Editing a nanobody against a metallophosphatase

The target is a metallophosphatase, or possibly one domain of it: MSGRIYFLGDNHVSHEKIWRGRGFKSMEEHDLAVALSIFETCGRDDSLYLLGDISFGGAVAFHQSMMAAWREHRRKVGGPVPAETDRPKFSINVVQGNHDKSNMLRDLVSCGWITNYHSLREFRVGGQKVVATHVPIHPDCLDRWGINVHGHLHAHSINDHRYKCVSWEHYKKPVWIEDLIKPRNIV

The starting nanobody, numbered sequentially like the target, is: QVQLQESGGGLVQSGGSLRLSCAASRNISSLHAMGWYRQAPGNQRELVASIFGPKFRTYVDSVKGRFTISRDIAENTVYLQMNSLNPEDTAVYYCKGFKKRGSDIYDYWGKGTQVTVSS

In silico complex, binder last:
Amino acid sequence: MSGRIYFLGDNHVSHEKIWRGRGFKSMEEHDLAVALSIFETCGRDDSLYLLGDISFGGAVAFHQSMMAAWREHRRKVGGPVPAETDRPKFSINVVQGNHDKSNMLRDLVSCGWITNYHSLREFRVGGQKVVATHVPIHPDCLDRWGINVHGHLHAHSINDHRYKCVSWEHYKKPVWIEDLIKPRNIV
Amino acid sequence: QVQLQESGGGLVQSGGSLRLSCAASRNISSLHAMGWYRQAPGNQRELVASIFGPKFRTYVDSVKGRFTISRDIAENTVYLQMNSLNPEDTAVYYCKGFKKRGSDIYDYWGKGTQVTVSS
């Protein structure tokens, strides 16, 4: 059986200031919490799409935050503690944000953290077309065919039901694609 | 399929040095990570050093400053230079390669090489 598709935007690992606005006591507490939400949400065969601005400390900071969170998760739920070369049995892809340098993304591919990175990704769920981007796209691009799942706006949102902001501030965890696109008026 | 073969183990006096080699049957650049593990009798196998991506090297605390992991892509070989050895380093040392495709994990293990450090 295929896994679920999840979105998370604006991890902001190693960002000097975002943790204050997100209500954490330190950058370290913030980075651990964001990465821990990934391991608490995503399981075997799931696909996680990170919608940009994932790390301000490069690939090293991203690796360190993911390993720390994965080890903490395993201590809580049981099972083998992962080694530095272990990777989770879910896929991670990145939709590139304005702070995601290409060399960081290439390093994350080469060390097996991410499968690939993209400028945008399209999905189809039960006839509904979804486009995932870092920044929200112009509404003419969404005319008859799409919902835009995006990051970048943090706690803000566009007052238009076709835009779904998944910056960490909105849900504080990865969000299942079907929870974002639920049919209206179904009782 | 990647086959890994370790060499360079043996008996050495405390304070001495050894260099372990891990030769791969295929291009090692196709692997996301390679590393050295060790297992002493009665213990779990533990990661000692790893190399992944162009800039990442990791070491367990007990070997930092003494061991150096490196690779030679042209020779399809990963090395572990072990200096200032002590009896606690005695173990079977295993080479591991790792590849991830989406959700799927592929591990490749060598057969191991014995390192014995006498006092």
């Amino acid at each position: 059986m295929s896994g679920r598709i999840y979105f998370l935007g604006d991890n902001h690992v190693s960002h000097e200031k975002i943790w204050r606005g997100r209500g954490f006591k330190s950058m370290e507490e913030h980075d651990l919490a964001v990465a821990l939400s990934i391991f608490e949400t995503c399981g075997r065969d799931d696909s996680l799409y990170l919608l940009g601005d994932i790390s301000f400390g490069g690939a090293v900071a991203f690796h360190q935050s993911m390993m720390a969170a994965w080890r903490e998760h395993r201590r809580k739920v049981g099972g083998p503690v992962p080694a530095e070369t272990d990777r989770p049995k879910f896929s991670i892809n990145v939709v590139q944000g304005n702070h995601d340098k290409s060399n960081m993304l290439r390093d994350l591919v080469s060390c097996g953290w991410i499968t690939n990175y993209h400028s945008l990704r399209e999905f189809r769920v039960g006839g509904q077309k979804v486009v995932a981007t870092h920044v929200p796209i112009h509404p003419d691009c969404l005319d008859r065919w799409g919902i835009n799942v995006h990051g970048h706006l943090h706690a803000h949102s566009i007052n238009d039901h076709r835009y779904k902001c998944v910056s960490w501030e909105h849900y504080k965890k990865p969000v299942w694609i079907e929870d974002l696109i639920k049919p209206r008026n179904i009782v | 399929q990647v086959q890994l073969q370790e060499s360079g183990g043996g008996l050495v006096q405390s304070g001495g040095s050894l260099r372990l080699s891990c030769a791969a049957s295929r291009n090692i650049s196709s692997l996301h990570a390679m590393g050295w593990y060790r297992q002493a009798p009665g213990n779990q196998r533990e990661l000692v050093a790893s190399i992944f991506g162009p800039k990442f090297r990791t070491y367990v605390d007990s070997v930092k400053g003494r061991f150096t992991i490196s690779r030679d892509i042209a020779e399809n070989t990963v090395y572990l230079q072990m200096n200032s050895l002590n009896p606690e380093d005695t173990a079977v040392y295993y080479c591991k390669g790792f590849k991830k495709r989406g959700s799927d994990i592929y591990d490749y293990w060598g057969k191991g090489t014995q390192v014995t450090v006498s006092s």

The structures and binding effects described here may be plausible, but all are computed predictions, not measurements.

1. What does P54L do to the starting design, our first parent sequence? P54, in the nanobody's CDR2 loop, rests against D107 on a target helix. With leucine there, predicted affinity decreases sharply, and the nanobody can no longer be placed reliably on the target. Proline restricts the backbone, so it may be holding CDR2 in a shape that fits.

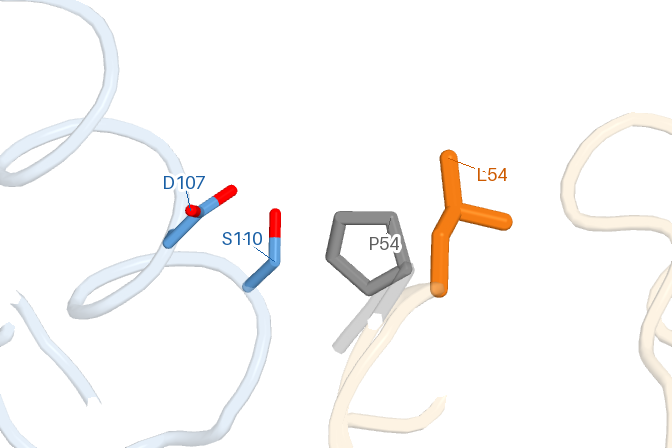
P54L is shown near target D107 and S110, with the old side chain in gray, the new one in orange and target residues in blue. Only one of the repeated predictions is pictured each time, with dashes for its possible hydrogen bonds; only those that persist from model to model count as bonds in the text.

2. What happens with G102D? This CDR3 glycine only grazes target F90, S91 and T115. The modelled interaction is essentially unchanged, and the parent sequence stays. Aspartate brushes the same residues just as lightly, which suggests a peripheral position where a charge is tolerated but has little to do.

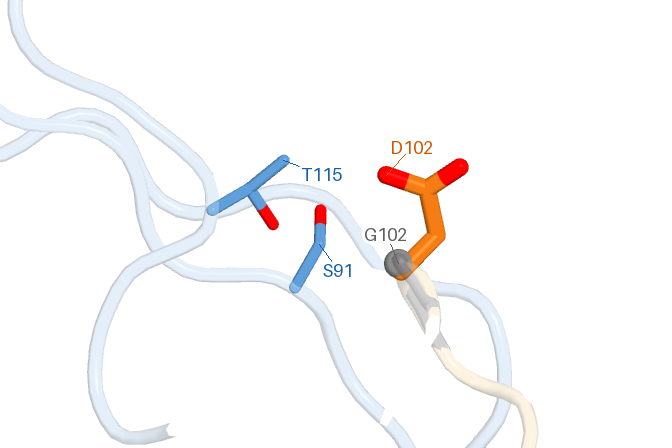
G102D is shown with target S91 and T115.

3. How do H32E and F98L fare together? H32 in CDR1 lies against target S110, C111 and G112, at the end of a helix, while F98 in CDR3 leans on target R87. The modelled interaction gets much weaker, with no dependable binding arrangement. A negative charge may be unwelcome against that uncharged patch, or the phenylalanine ring may be missed; this design cannot separate the two.

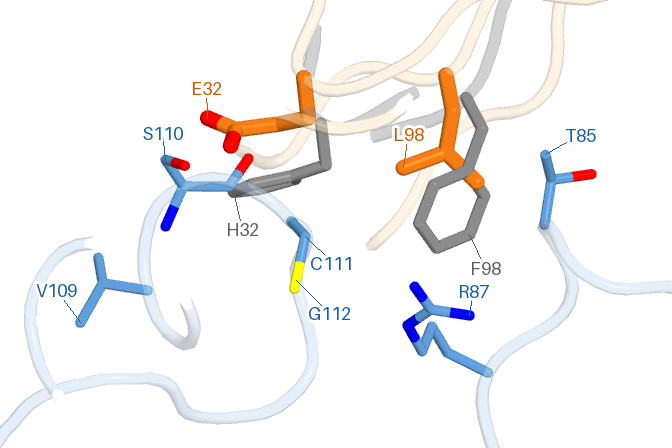
H32E and F98L are overlaid on the parent's pose, with target T85, R87 and V109 to G112.

4. What about F56G with S103L? The ring of F56 in CDR2 covers A59 and V60 on a target helix, and S103 in CDR3 skims target D45, D46, K89, F90 and S91. Predicted affinity decreases steeply, and the position of the nanobody becomes uncertain. Glycine removes a hydrophobic contact and leucine brings a greasy side chain toward several charges, so either edit could be responsible.

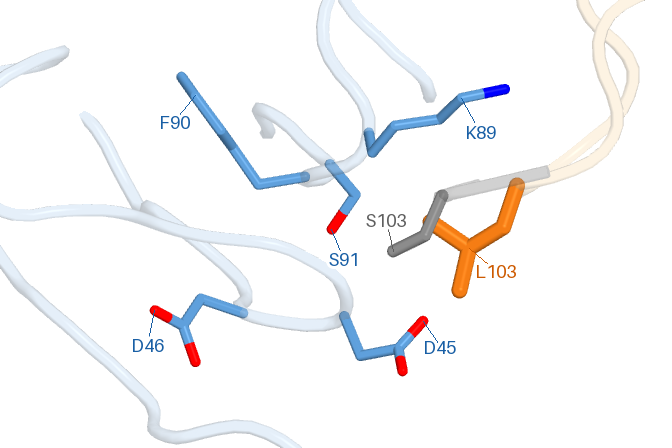
S103L is shown with target D45, D46, K89, F90 and S91.

5. How does the design respond to P54Y? This edit replaces the proline beside target D107 with a large aromatic residue. The modelled interaction gets weaker. Y54 makes no lasting contact, and the binder's F56 meets target D107 instead. Elsewhere, binder K96 gains a hydrogen bond to target T85, and binder D104 leaves target D45, but the binder's own D107 approaches the similarly charged target D86. Since leucine also does poorly, proline's effect on loop shape is a plausible explanation.

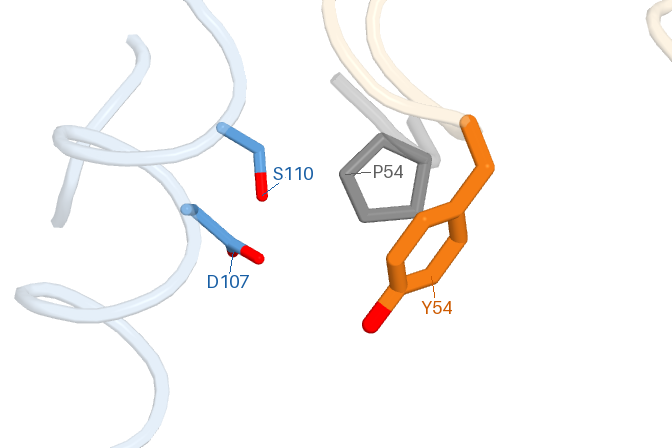
P54Y is shown with target D107 and S110.

6. What is the effect of F56I? The phenylalanine over target A59 and V60 becomes another hydrophobic residue, this one branched. There is a large decrease in predicted affinity, and no trustworthy pose emerges. Hydrophobicity alone seems insufficient here: the reach and flat face of the ring probably matter for covering the helix.

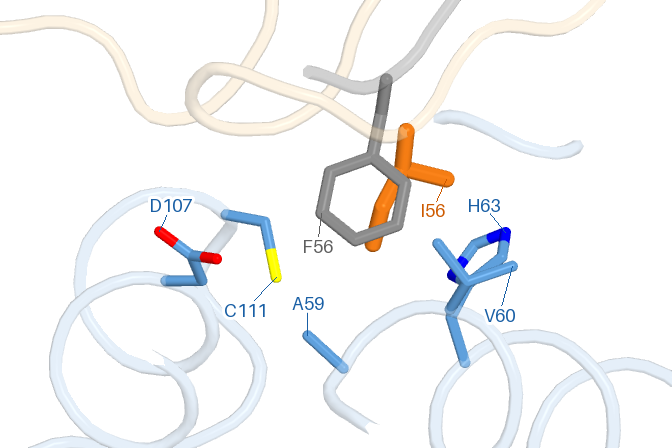
F56I is shown with target A59, V60, H63, D107 and C111.

7. What does F52L change? F52 in CDR2 sits against H63 and C111, residues from two target helices. Predicted affinity increases, and this design becomes the parent sequence. L52 keeps the contact with target H63 and trades C111 for T85 in a target loop. Binder K96 gains a hydrogen bond to that threonine, while binder P54 comes away from target D107. A smaller hydrophobic side chain may let the nanobody settle more comfortably against the loop.

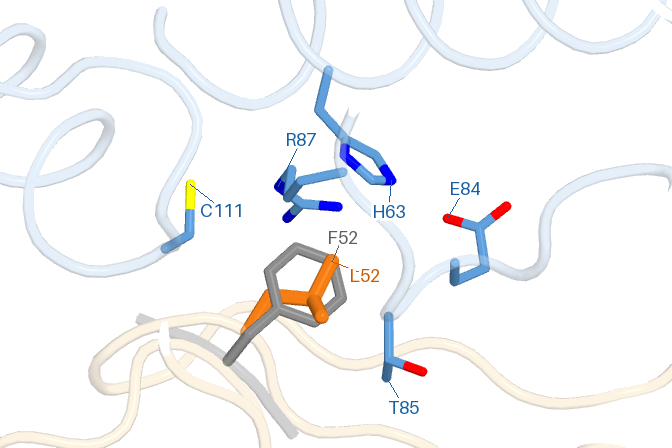
F52L is shown with target H63, E84, T85, R87 and C111.

8. How does the pair S50A and G53E perform? Both lie at the fringe of the CDR2 contact, S50 near target E84 and T85, and G53 near target S110 and C111. The modelled interaction gets far weaker. A50 only brushes T85, and E53 makes glancing contact with target D107, S110 and C111. Repulsion between the new glutamate and D107 is a reasonable suspect, although the lost serine hydroxyl could also contribute.

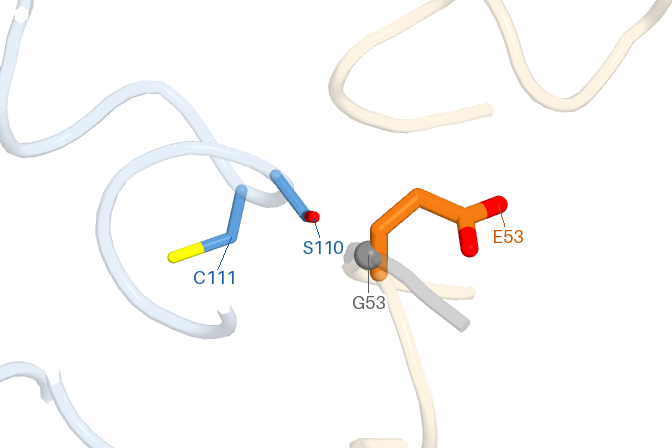
G53E is shown with target S110 and C111.

9. What follows from L31P and T58V? L31 in CDR1 has a faint contact with target S110, and T58 in CDR2 rests on target E84. Predicted affinity decreases greatly. The new residues keep those contacts, but binder L47 loses target E84, and binder K96 loses both its hydrogen bond to target T85 and its salt bridge to target D86. Proline may distort CDR1, or valine may suit the acidic neighbor less well than threonine; either could unsettle the hold on this loop.

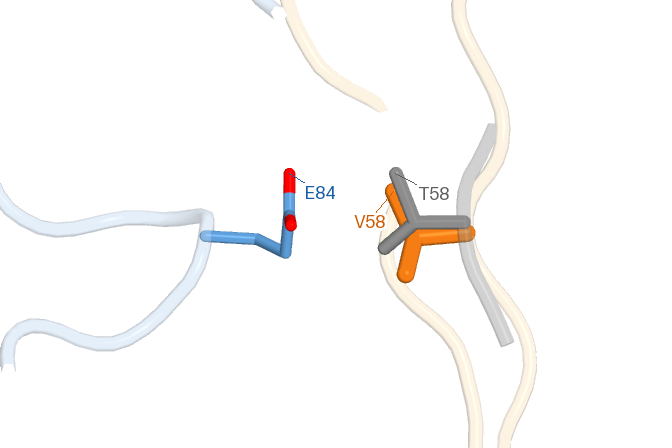
T58V is shown with target E84.

10. What does I105P do in CDR3? I105 lies along R87 and K89 in the target loop. The modelled interaction gets substantially weaker, and P105 has no persistent contact with the target. Arginine and lysine have long hydrocarbon stems that isoleucine can nestle against. Proline probably gives up that fit and may also bend CDR3.

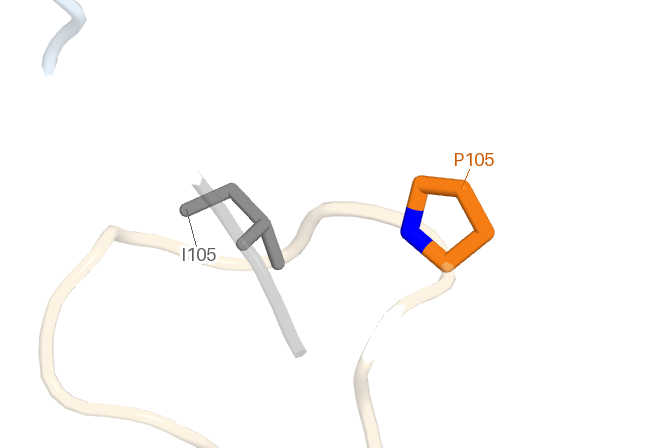
I105P is shown with the earlier binder overlaid on the new pose and no target residue near enough to draw.

11. What comes of S103T? In the current parent sequence, S103 sits against target F90, and the edit adds a methyl group while keeping a hydroxyl. Predicted affinity decreases. Yet T103 touches target D45, K89, F90 and S91, and binder D104 moves away from the negative charge of D45. Both changes look helpful, so the contacts do not explain the result.

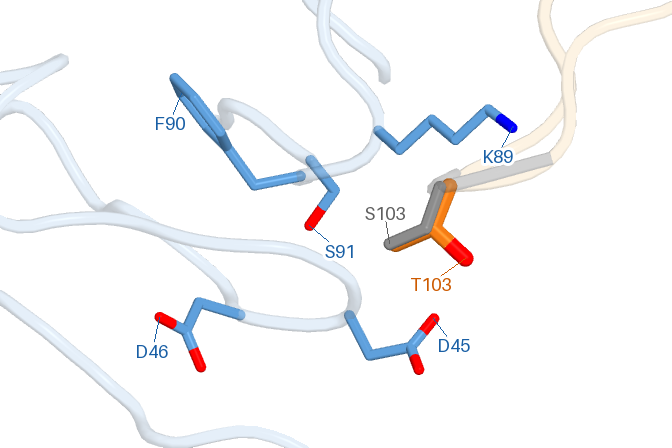
S103T is shown with target D45, D46, K89, F90 and S91.

12. How does L52S fare? The leucine bridging target H63 and T85 becomes small and polar. The modelled interaction gets a great deal weaker. S52 hydrogen-bonds to the backbone of target C111, and binder K55 and F56 pick up contacts on the target helices, but the leucine's packing is gone, along with binder K96's hydrogen bond to target T85. With leucine ahead of both phenylalanine and serine, this position appears to prefer a medium-sized hydrophobic residue.

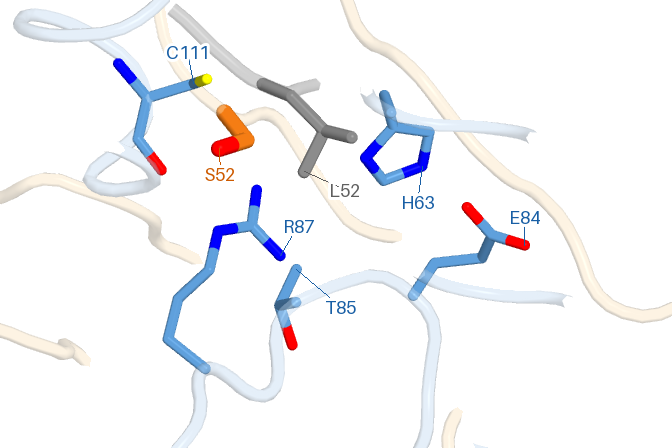
L52S is shown with target H63, E84, T85, R87 and C111.

13. What happens with G53L? With no side chain, G53 makes only slight contact with target S110 and C111. The modelled interaction gets stronger, and the edit joins F52L in the parent sequence. L53 presses against target D107 and C111, and the framework residue L47 reaches target A83, although binder A33 and L52 let go of target T85. Leucine likely fills vacant space beside the helix without the charge that glutamate brings next to D107.

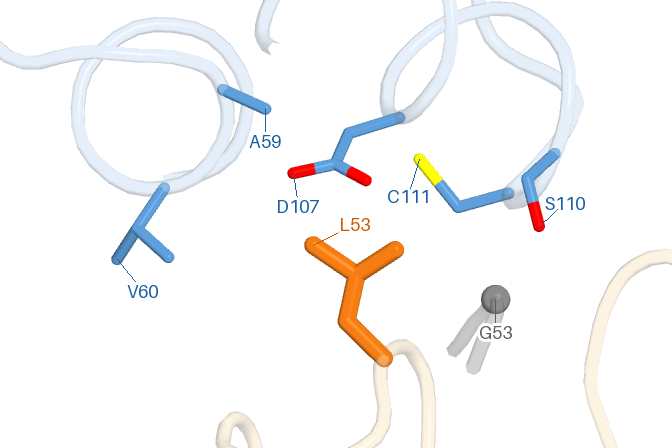
G53L is shown with target A59, V60, D107, S110 and C111.

14. What is the effect of F98Y? F98 now rests on target T85 and R87, and the edit adds a hydroxyl to its ring. Predicted affinity decreases by a wide margin. Y98 keeps both contacts and hydrogen-bonds to R87, while binder A33 and L52 return to T85, so the contacts offer no clear cause. The site may be too tight for the longer side chain, or burying the hydroxyl may cost more than its bond repays.

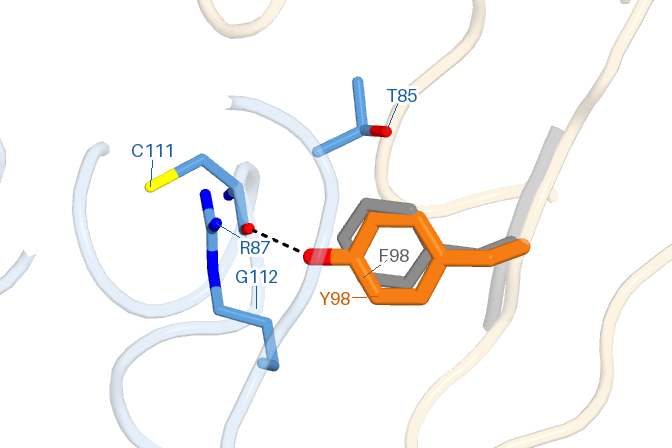
F98Y is shown with target T85, R87, C111 and G112.

15. What does K96G do? K96, at the base of CDR3, forms a salt bridge with target D86. Predicted affinity holds about level, and the parent sequence keeps its lysine. G96 makes no stable contact, while binder L47 and L52 come to rest on target T85. That packing may compensate, or the salt bridge may be worth little once the cost of pulling its charges out of water is paid.

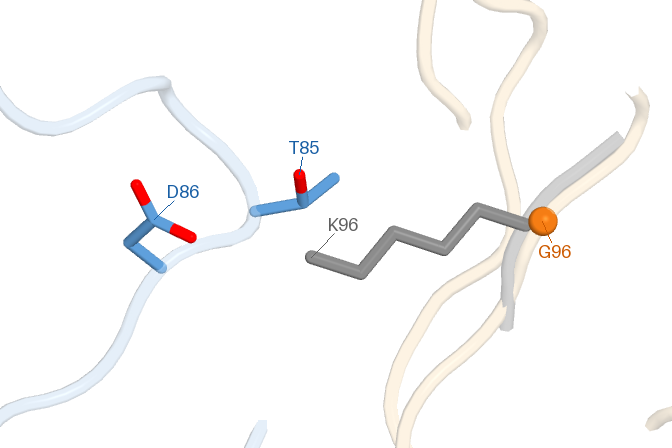
K96G is shown with target T85 and D86.

16. How do M34V and F98L act together? M34 in CDR1 hardly reaches target T85, and F98 lies against T85 and R87. Predicted affinity increases, and both edits enter the parent sequence. V34 stays marginal, while L98 fits against target D86 and R87. Binder A33 regains target T85, binder K100 gains a hydrogen bond to the backbone of target P88, and binder S103 gains one to target D45. Smaller side chains may let the loops seat better, though neither edit is tested alone. The result also casts suspicion on H32E in design 3, albeit in a different background.

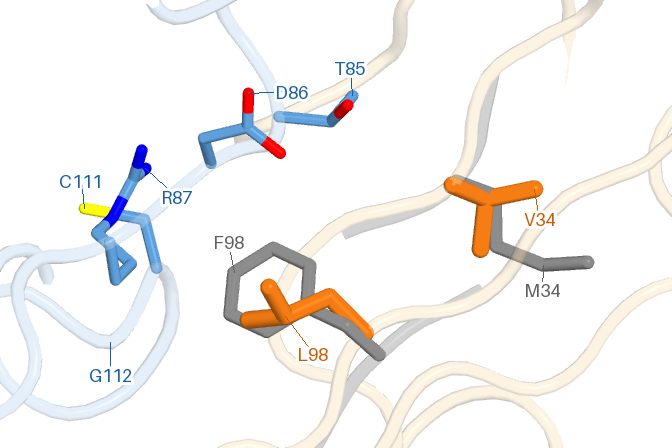
F98L and M34V are shown with target T85, D86, R87, C111 and G112.

17. What does S103T do in this parent sequence? S103 now hydrogen-bonds to target D45 as well as touching target F90. The modelled interaction stays about the same, so serine is retained. T103 lies against target D45, K89, F90 and S91 without that hydrogen bond, and binder D104 again moves away from D45. These changes may offset each other, but they do not explain why the same edit is costly in design 11; its effect seems to depend on the surrounding sequence.

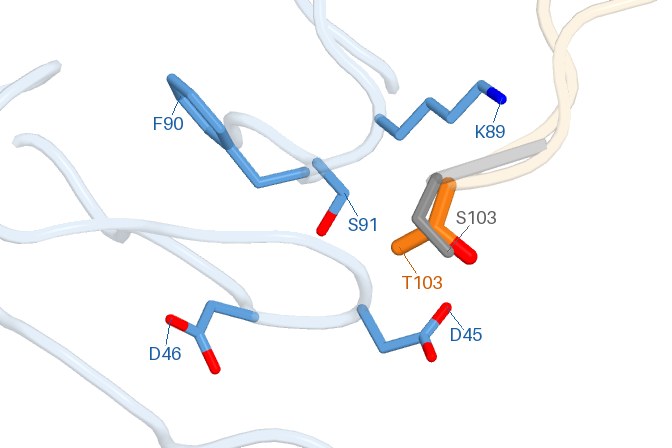
S103T is shown with target D45, D46, K89, F90 and S91.

The best design overall is design 16, which carries M34V, F52L, G53L and F98L. Its interface is modelled with confidence, and its predicted affinity is much higher than that of the starting nanobody. Its sequence is: QVQLQESGGGLVQSGGSLRLSCAASRNISSLHAVGWYRQAPGNQRELVASILLPKFRTYVDSVKGRFTISRDIAENTVYLQMNSLNPEDTAVYYCKGLKKRGSDIYDYWGKGTQVTVSS

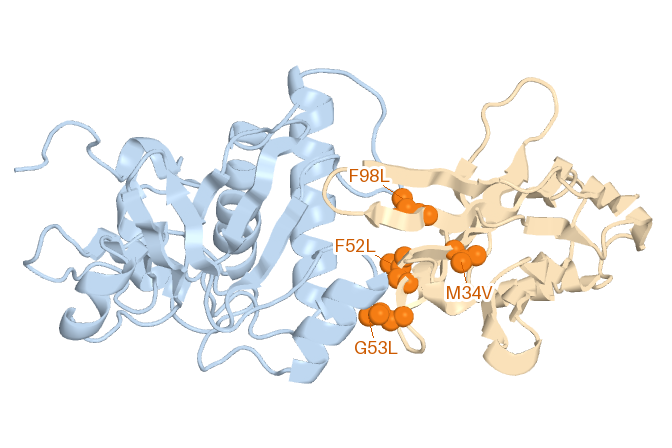
The final complex shows the target in pale blue, the binder in pale orange and the side chains that differ from the start as orange spheres.

On the target's helices, the predictions favor closely fitted hydrophobic side chains from CDR2: leucine at 52 against target H63, leucine at 53 against target D107 and C111, and phenylalanine at 56 over target V60 and H63. They also favor keeping proline at binder position 54, probably for loop shape, and, less certainly, histidine at 32 against target S110 to G112.

Along the target loop from A83 to F90, the favored design has leucine at 98, paired with valine at 34, and isoleucine at 105, with L98 and I105 both against target R87. Binder K100 hydrogen-bonds to the loop's backbone, binder Y37 to target T85, and binder S103 to nearby target D45, while binder A33, L47 and T58 cover target A83 to T85. The salt bridge from binder K96 appears dispensable, and position 102 tolerates aspartate.

The predictions argue against serine at 52, leucine or tyrosine at 54, isoleucine at 56, tyrosine at 98 and proline at 105. Glutamate at 32 or 53 is also suspect, though each is seen only alongside another edit. Above all, they favor side chains of suitable size and shape over those that simply add a hydrogen bond or touch more of the target.